Designing a minibinder for YjbR

How can a binder grip a surface where charged side chains, which favor water, lie among small nonpolar ones? This site on the YjbR protein from Actinomycetes poses that problem, with mostly helical segments rich in glutamate and alanine.

Target sequence: MPSFADVAALALELPGTEEGVRYGHRTWQVGGKVYAWERPFSKADIKRFGSTAPPSGPVLAVSVADLGEKEAVLAAGDDAFFTIPHFDGYAAVLVELDRVGTDALREALEEAWACVAPAEAVAAHLRTHRASGGGGASA

Starting binder sequence: GDDDEDDEEDEAEMLLFQFRFRRLMKRLYKIEDLDKAEKLMKKLVAKAMKAVKKSRPSLRRERLQFVRRRVREFRRALRRRRRRQRR

Co-folded model of the target and the binder:
Amino acid sequence: MPSFADVAALALELPGTEEGVRYGHRTWQVGGKVYAWERPFSKADIKRFGSTAPPSGPVLAVSVADLGEKEAVLAAGDDAFFTIPHFDGYAAVLVELDRVGTDALREALEEAWACVAPAEAVAAHLRTHRASGGGGASA
Amino acid sequence: GDDDEDDEEDEAEMLLFQFRFRRLMKRLYKIEDLDKAEKLMKKLVAKAMKAVKKSRPSLRRERLQFVRRRVREFRRALRRRRRRQRR
């Protein structure tokens, strides 16, 4: 199961990523634009779960490109990815690290990073990893 | 020169567009409820087509062709999946 140390290792492989801290929580960013961050629940978040127990393990937030991509991520059936009312209308999803596979985490971080990285940096990264990535034909 | 830099910028933006759209389609293929998958595909493709129309003219035709090809592939796959469910 991935930890925040694993998140950091995967994020720091992405060009231009720097680790930071905001309000006591680790962030990953390019050029000061955060694309992933530790996101524990606030008291208000917990209250909004009502009688349903909130996830108890570590939670990561990752950016998505827009609300359409958010909808697709949430519909794709990987229960590790979710949202909360505070995130309604906000282009990010939450990830339960105890439930996410390493490949899904890597893809989510790459997609989030691509939201903030310059297009040429993303293109260079994609050219380098294209031969090994083989496209998603079987997935 | 300057013409080479414009072509390189266009190539980079095309690769990014293709990357995002492929990842979007990959997620749609994972949806088990086929009616939900089709409904969401139509919604997200309509949104992508609006973005294609707002693209620089140099990118517009290739982006349009890329989207149309992926949609045709998805519709063929959806028809095959539906036939299997009816048996």
């Amino acid at each position: 199961m991935p930890s925040f140390a694993d998140v950091a290792a995967l994020a720091l492989e992405l060009p231009g990523t720097e680790e930071g801290v905001r309000y006591g929580h680790r962030t990953w960013q390019v050029g000061g634009k955060v694309y992933a961050w530790e996101r524990p629940f606030s008291k208000a978040d917990i209250k909004r779960f009502g009688s349903t127990a909130p996830p108890s393990g570590p939670v990561l937030a990752v950016s998505v490109a827009d609300l359409g991509e958010k909808e697709a991520v949430l519909a794709a059936g990987d229960d590790a990815f979710f949202t909360i009312p505070h995130f309604d209308g906000y282009a990010a999803v939450l990830v339960e690290l105890d439930r996410v596979g390493t490949d899904a985490l890597r893809e989510a971080l790459e997609e989030a990073w691509a939201c903030v990285a310059p297009a040429e940096a993303v293109a260079a990264h994609l050219r380098t990893h294209r031969a090994s990535g083989g496209g998603g034909a079987s997935a | 020169g300057d013409d080479d830099e414009d072509d390189e910028e266009d190539e980079a933006e095309m690769l990014l567009f293709q990357f995002r759209f492929r990842r979007l389609m990959k997620r749609l293929y994972k949806i088990e409820d086929l009616d939900k998958a089709e409904k969401l595909m139509k919604k997200l493709v309509a949104k992508a087509m609006k973005a294609v129309k707002k693209s620089r003219p140099s990118l517009r035709r290739e982006r349009l062709q890329f989207v149309r090809r992926r949609v045709r592939e998805f519709r063929r796959a959806l028809r095959r999946r539906r036939r299997r469910q009816r048996r």

The 87-residue binder meets the site with its first two helices and the loop between them. All structures and outcomes here are computed, so every statement about binding is a prediction rather than a measurement. Each trial mutates the best design so far, called the parent, and is compared with it.

Trial 1. What does Leu16Ala do in the binder's first helix? Prediction: predicted affinity is about the same, and the parent stays. Alanine still touches target Ala119 and Val122, so leucine's extra carbons seem dispensable. Binder Phe19 loses contact with target Glu111, and binder Arg20 with target Ala65 and Cys115, at no apparent cost.

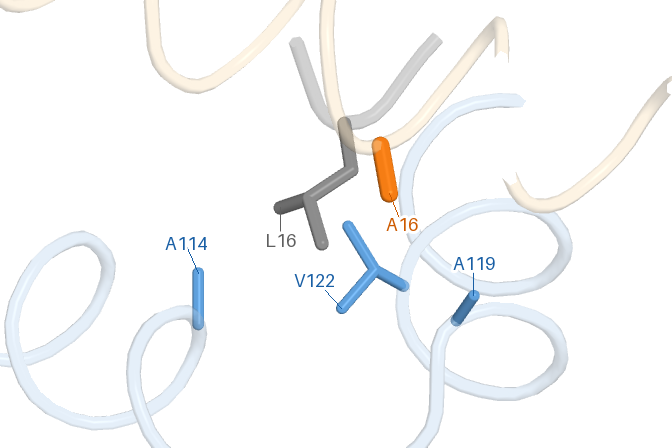
Leu16Ala is shown with the old side chain gray, the new one orange, and target Ala114, Ala119 and Val122 blue. Dashes in these pictures mark polar contacts in a single prediction; the description keeps to bonds found in a majority of the models.

Trial 2. What if Glu13Ala in the first helix joins Leu40Met in the second? Prediction: predicted affinity decreases, and neither is kept. Position 13 loses its faint contact with target Ala119, while methionine reaches beyond target Glu71 to Ala72 and Ala75. Binder Arg20, Arg27 and Leu44 lose target Ala65, Ala72 and Gly68, respectively. Methionine may crowd its neighbors, though either mutation could be responsible.

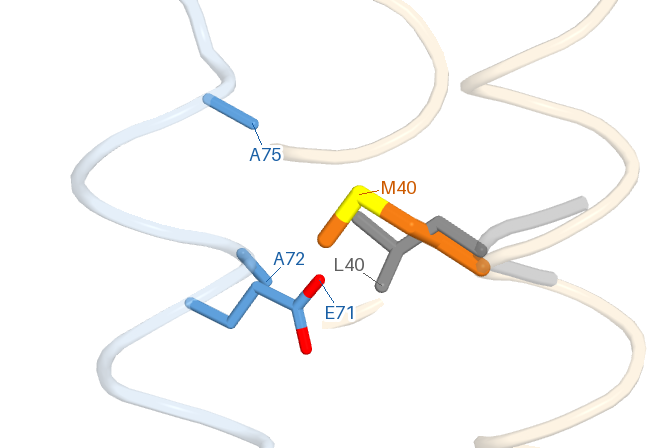
Leu40Met appears with target Glu71, Ala72 and Ala75.

Trial 3. How do Leu16Met and Lys47Met, in the first and second helices, fare? Prediction: predicted affinity is essentially unchanged, so the parent remains. Flexible Met16 preserves leucine's contacts with target Ala119 and Val122. Met47 rests against target Gly68, which lysine only grazes, without evident benefit.

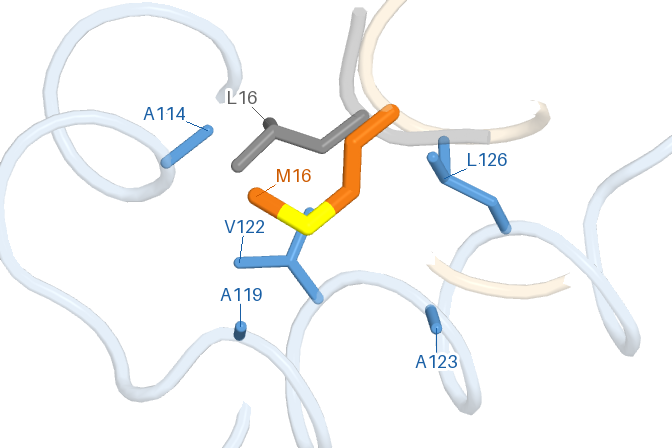
Leu16Met is drawn with target Ala114, Ala119, Val122, Ala123 and Leu126.

Trial 4. What follows from Lys30Pro, late in the first helix, together with Leu40Lys? Prediction: predicted affinity is far lower, and both are discarded. In the parent, Lys30 touches target Ala76 and Leu40 touches target Glu71, but the mutant cannot be placed reliably. Proline lacks a backbone hydrogen-bond donor and may distort the helix end, although its effect is not isolated.

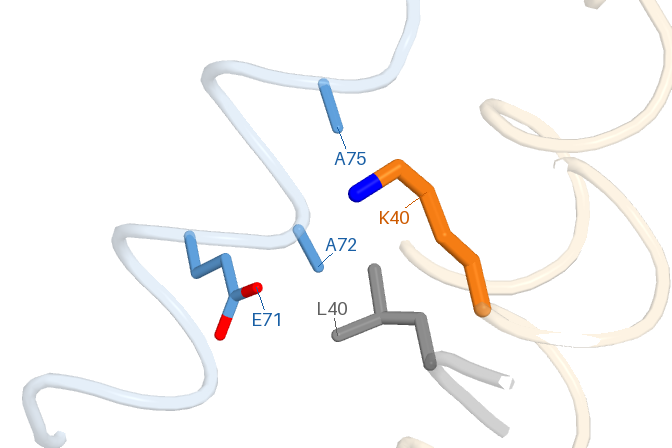
Leu40Lys is shown with target Glu71, Ala72 and Ala75.

Trial 5. Does Glu9Asp, early in the first helix, matter? Prediction: predicted affinity holds roughly steady, and the parent stays. Glutamate only brushes target Glu120, whereas aspartate puts its negative charge close to it. Any repulsion seems inexpensive, perhaps because water screens it.

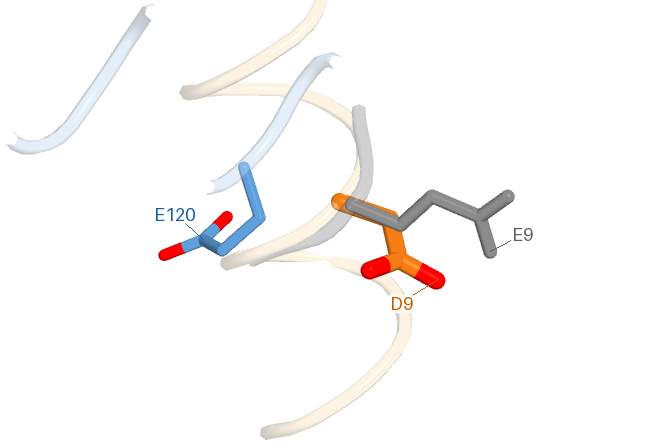
Glu9Asp appears with target Glu120.

Trial 6. What happens with Leu16Tyr and Arg20Val, a helical turn apart? Prediction: predicted affinity decreases sharply, and neither carries forward. No dependable bound structure emerges. The parent's Leu16 meets target Ala119 and Val122, while its Arg20 hydrogen-bonds to the backbone of target Ala114. Valine's side chain cannot make that bond and tyrosine may be too bulky, so either could contribute.

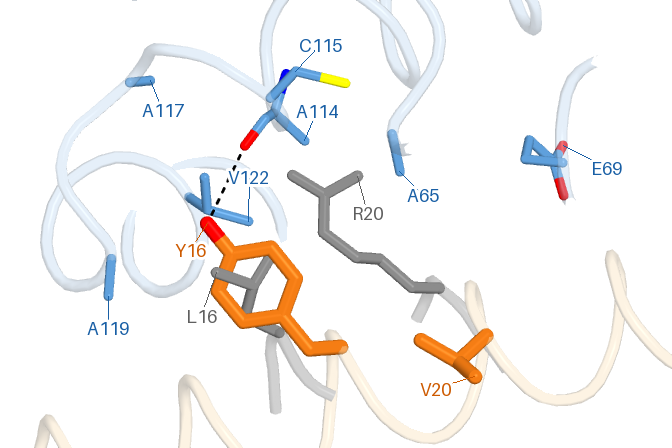
Arg20Val and Leu16Tyr are drawn with target residues including Ala114, Cys115, Ala119 and Val122.

Trial 7. What does Leu44Asn do in the second helix? Prediction: predicted affinity increases, and this design becomes the parent. Asparagine touches target Gly68 just as leucine does, and binder Lys36 gains contact with target Ala75. A small polar amide may better suit the neighborhood of target Asp66 and Glu69, though no new hydrogen bond appears.

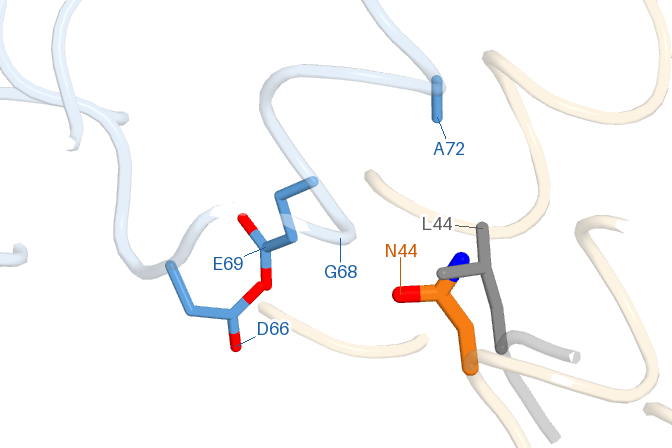
Leu44Asn is shown with target Asp66, Gly68, Glu69 and Ala72.

Trial 8. How does the first helix take the charge reversal Arg27Glu? Prediction: predicted affinity is much lower, so arginine stays. Glutamate still lies against target Ala72 and Val73, but the salt bridge to target Glu111 disappears. A new bridge from binder Arg23 to target Glu107 does not compensate, suggesting that the charge at position 27 matters.

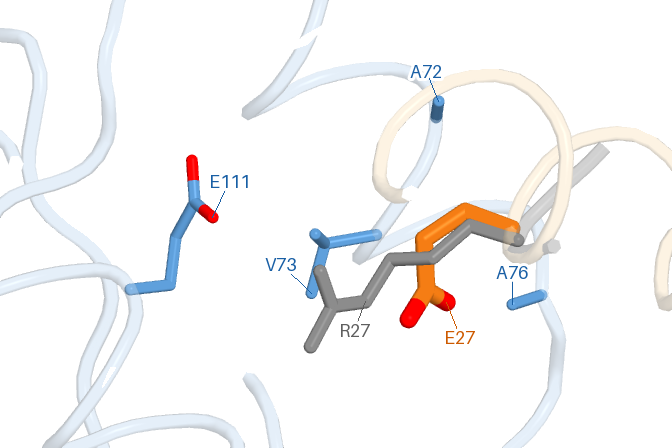
Arg27Glu appears with target Ala72, Val73, Ala76 and Glu111.

Trial 9. What about Lys43Ala, which removes a charge from the second helix? Prediction: there is little change in predicted affinity, and the parent remains. Lysine's salt bridge to target Glu71 goes, and alanine makes no lasting contact. Such a bridge may gain little over leaving both charges hydrated.

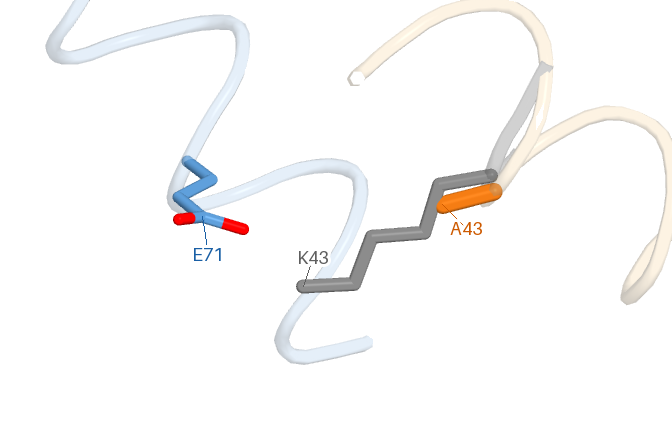
Lys43Ala is drawn with target Glu71.

Trial 10. How do Arg20Trp and Lys43Leu fare together? Prediction: predicted affinity is lower, and both are dropped. Tryptophan touches target Ala65, Glu111 and Ala114 but lacks arginine's hydrogen bond to the Ala114 backbone. Leucine forfeits the bridge to target Glu71, and binder Leu15 and Asn44 lose target Ala123 and Gly68, respectively. Since position 43 tolerates alanine, tryptophan is the likelier cause.

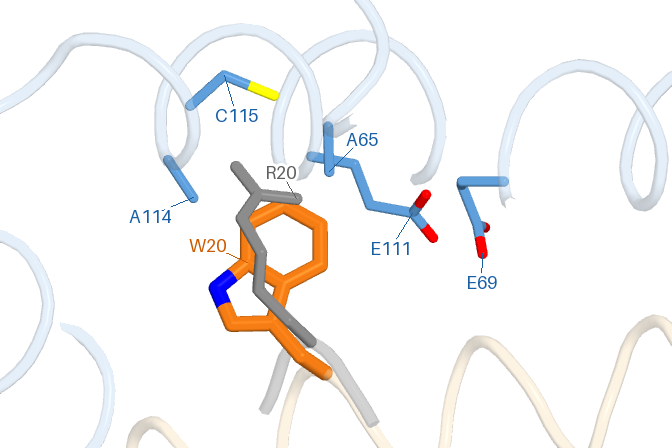
Arg20Trp is shown with target Ala65, Glu69, Glu111, Ala114 and Cys115.

Trial 11. What does Leu16Phe do alone? Prediction: predicted affinity decreases, so leucine stays. The ring keeps target Val122 but trades Ala119 for Ala114, and binder Arg20 loses its hydrogen bond there. With alanine and methionine tolerated, a rigid aromatic ring probably intrudes on the arginine's space.

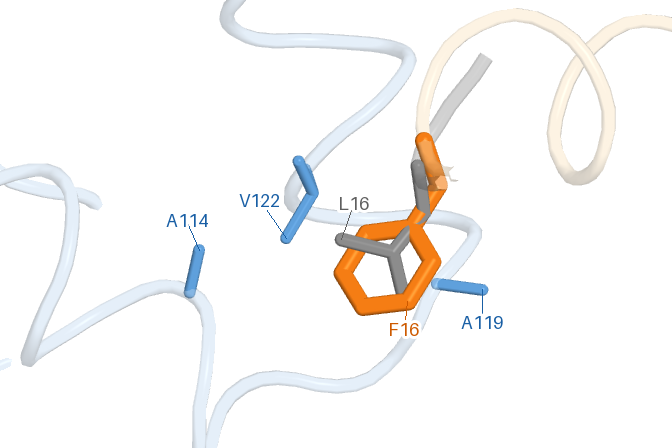
Leu16Phe appears with target Ala114, Ala119 and Val122.

Trial 12. What comes of Leu28Asn, late in the first helix? Prediction: predicted affinity is lower, and the parent stands. Leucine only skims target Ala72, whereas Asn28 forms a backbone-to-backbone hydrogen bond with target Ala76. The binder shifts, gaining contacts around target Ala119, Glu120 and Val122, but its Leu16 leaves Ala119 and its Arg20 loses the bond to target Ala114. The shift seems to cost more than it gains.

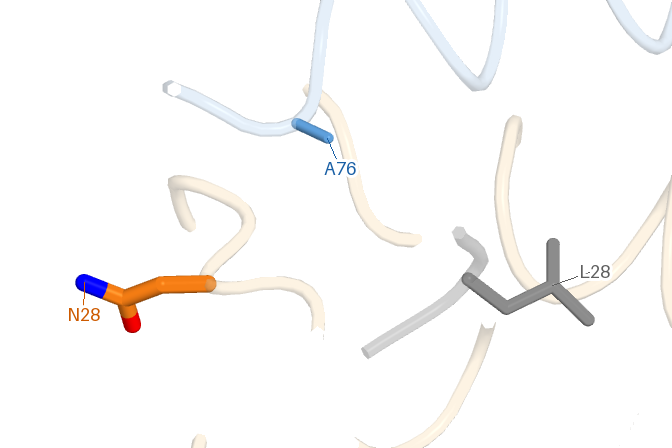
Leu28Asn is drawn with target Ala76, the old binder overlaid on the new pose.

Trial 13. What if Phe19Asp in the first helix accompanies Ile31Asp in the loop? Prediction: predicted affinity decreases steeply, and neither is retained. The mutant has no trustworthy placement. The parent's Phe19 lies against target Glu110, Glu111, Ala114 and Leu126, and its Ile31 against target Ala75. The aspartates plausibly sacrifice nonpolar contact while bringing negative charge to an acidic surface.

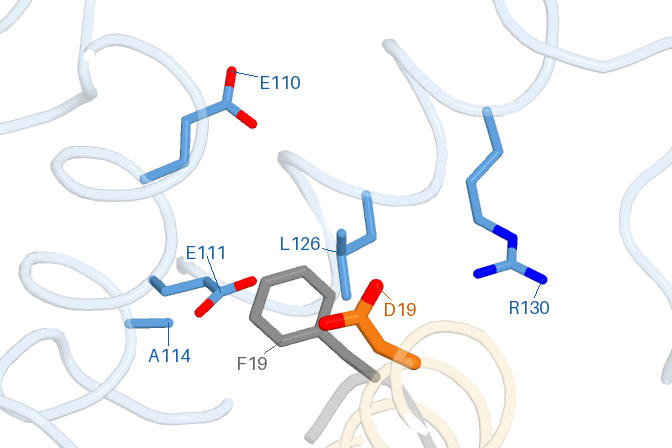
Phe19Asp is shown with target Glu110, Glu111, Ala114, Leu126 and Arg130.

Trial 14. How does Phe19Arg fare alongside Arg23Pro? Prediction: predicted affinity is far lower, leaving the parent in place. The model finds no convincing bound arrangement. The pair removes both the aromatic ring and the arginine that bridges to target Glu110 and Glu111, and proline may also kink the first helix. These effects cannot be separated.

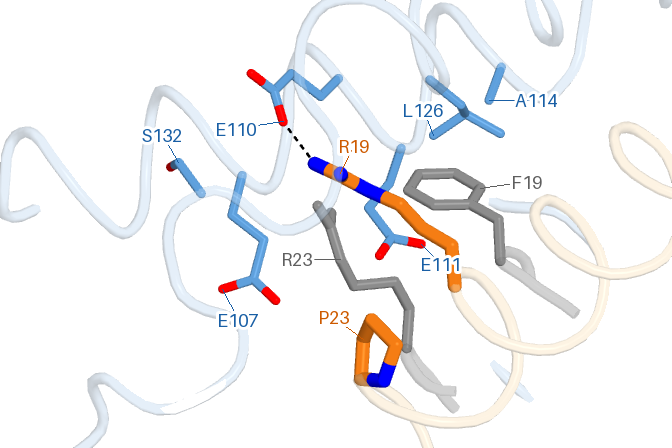
Phe19Arg and Arg23Pro appear with target residues including Glu107, Glu110, Glu111 and Leu126.

Trial 15. What results from Glu13Leu and Arg27Lys, both in the first helix? Prediction: predicted affinity is higher, and both enter the parent. Leucine, like glutamate, only grazes target Ala119. Lysine preserves arginine's contacts with target Ala72 and Val73 and its bridge to Glu111. The contacts do not explain the gain, and neither mutation can be credited alone.

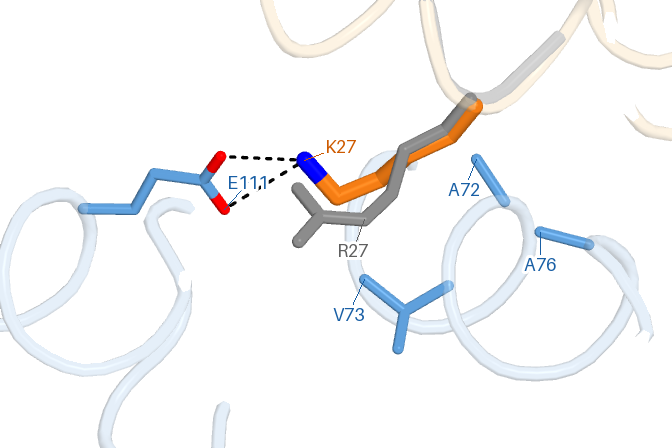
Arg27Lys is drawn with target Ala72, Val73, Ala76 and Glu111.

Trial 16. What do Leu15Glu and Phe19Tyr do in the first helix? Prediction: predicted affinity stays about level, so neither is adopted. Glutamate keeps contact with target Ala123 and Arg127 and adds a salt bridge to the latter. Tyrosine retains the ring's contacts except target Glu111 and hydrogen-bonds to target Glu110, while binder Arg23 swaps its Glu110 bridge for target Glu107. The new polar bonds may merely repay the cost of displacing water.

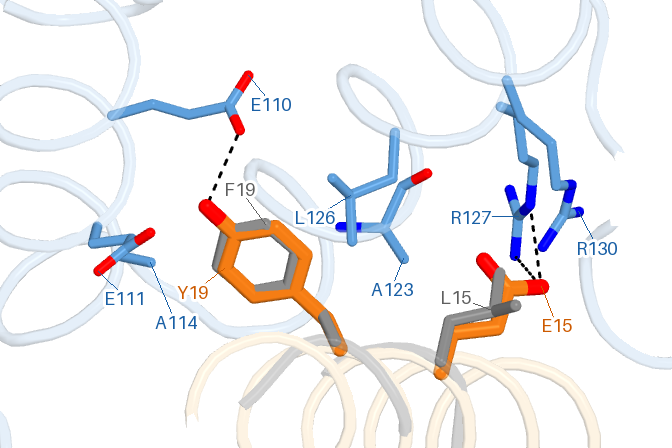
Phe19Tyr and Leu15Glu are shown with target residues including Glu110, Ala114, Ala123, Leu126 and Arg127.

The best design overall comes from trial 15. It carries Glu13Leu, Arg27Lys and Leu44Asn, and its predicted affinity is higher than the starting binder's.

Final sequence: GDDDEDDEEDEALMLLFQFRFRRLMKKLYKIEDLDKAEKLMKKNVAKAMKAVKKSRPSLRRERLQFVRRRVREFRRALRRRRRRQRR

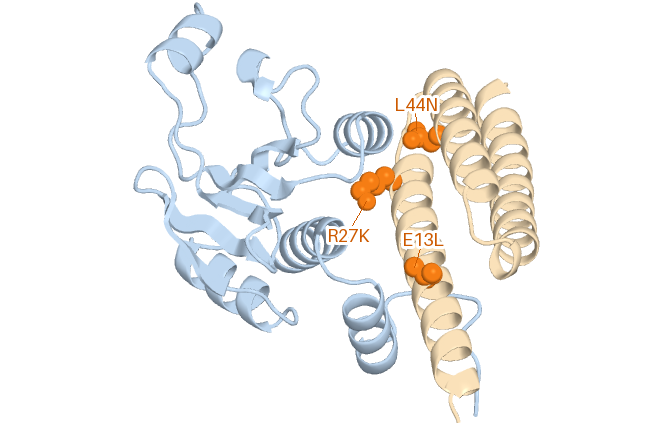
The final complex shows the target in pale blue and the binder in pale orange, with side chains that differ from the start as orange spheres.

The predictions favor an unbroken first helix that offers positive charge to the target's glutamates. Binder position 27 suits lysine or arginine bridging to target Glu111, and position 20 suits arginine bonded to the backbone of target Ala114. Position 19 appears to want an aromatic ring against target Ala114 and Leu126, and position 23 an arginine beside target Glu110 and Glu111, although positions 19, 20 and 23 are mutated only alongside others. Binder position 16 accepts small or flexible nonpolar side chains, and position 44 prefers asparagine to leucine.

The predictions argue against negative charge at binder position 27, an aromatic ring at 16 and asparagine at 28, and less certainly against aspartate at 19 or 31 and proline in the first helix. They do not reward every added salt bridge or hydrogen bond, so weigh each new contact against those it disturbs.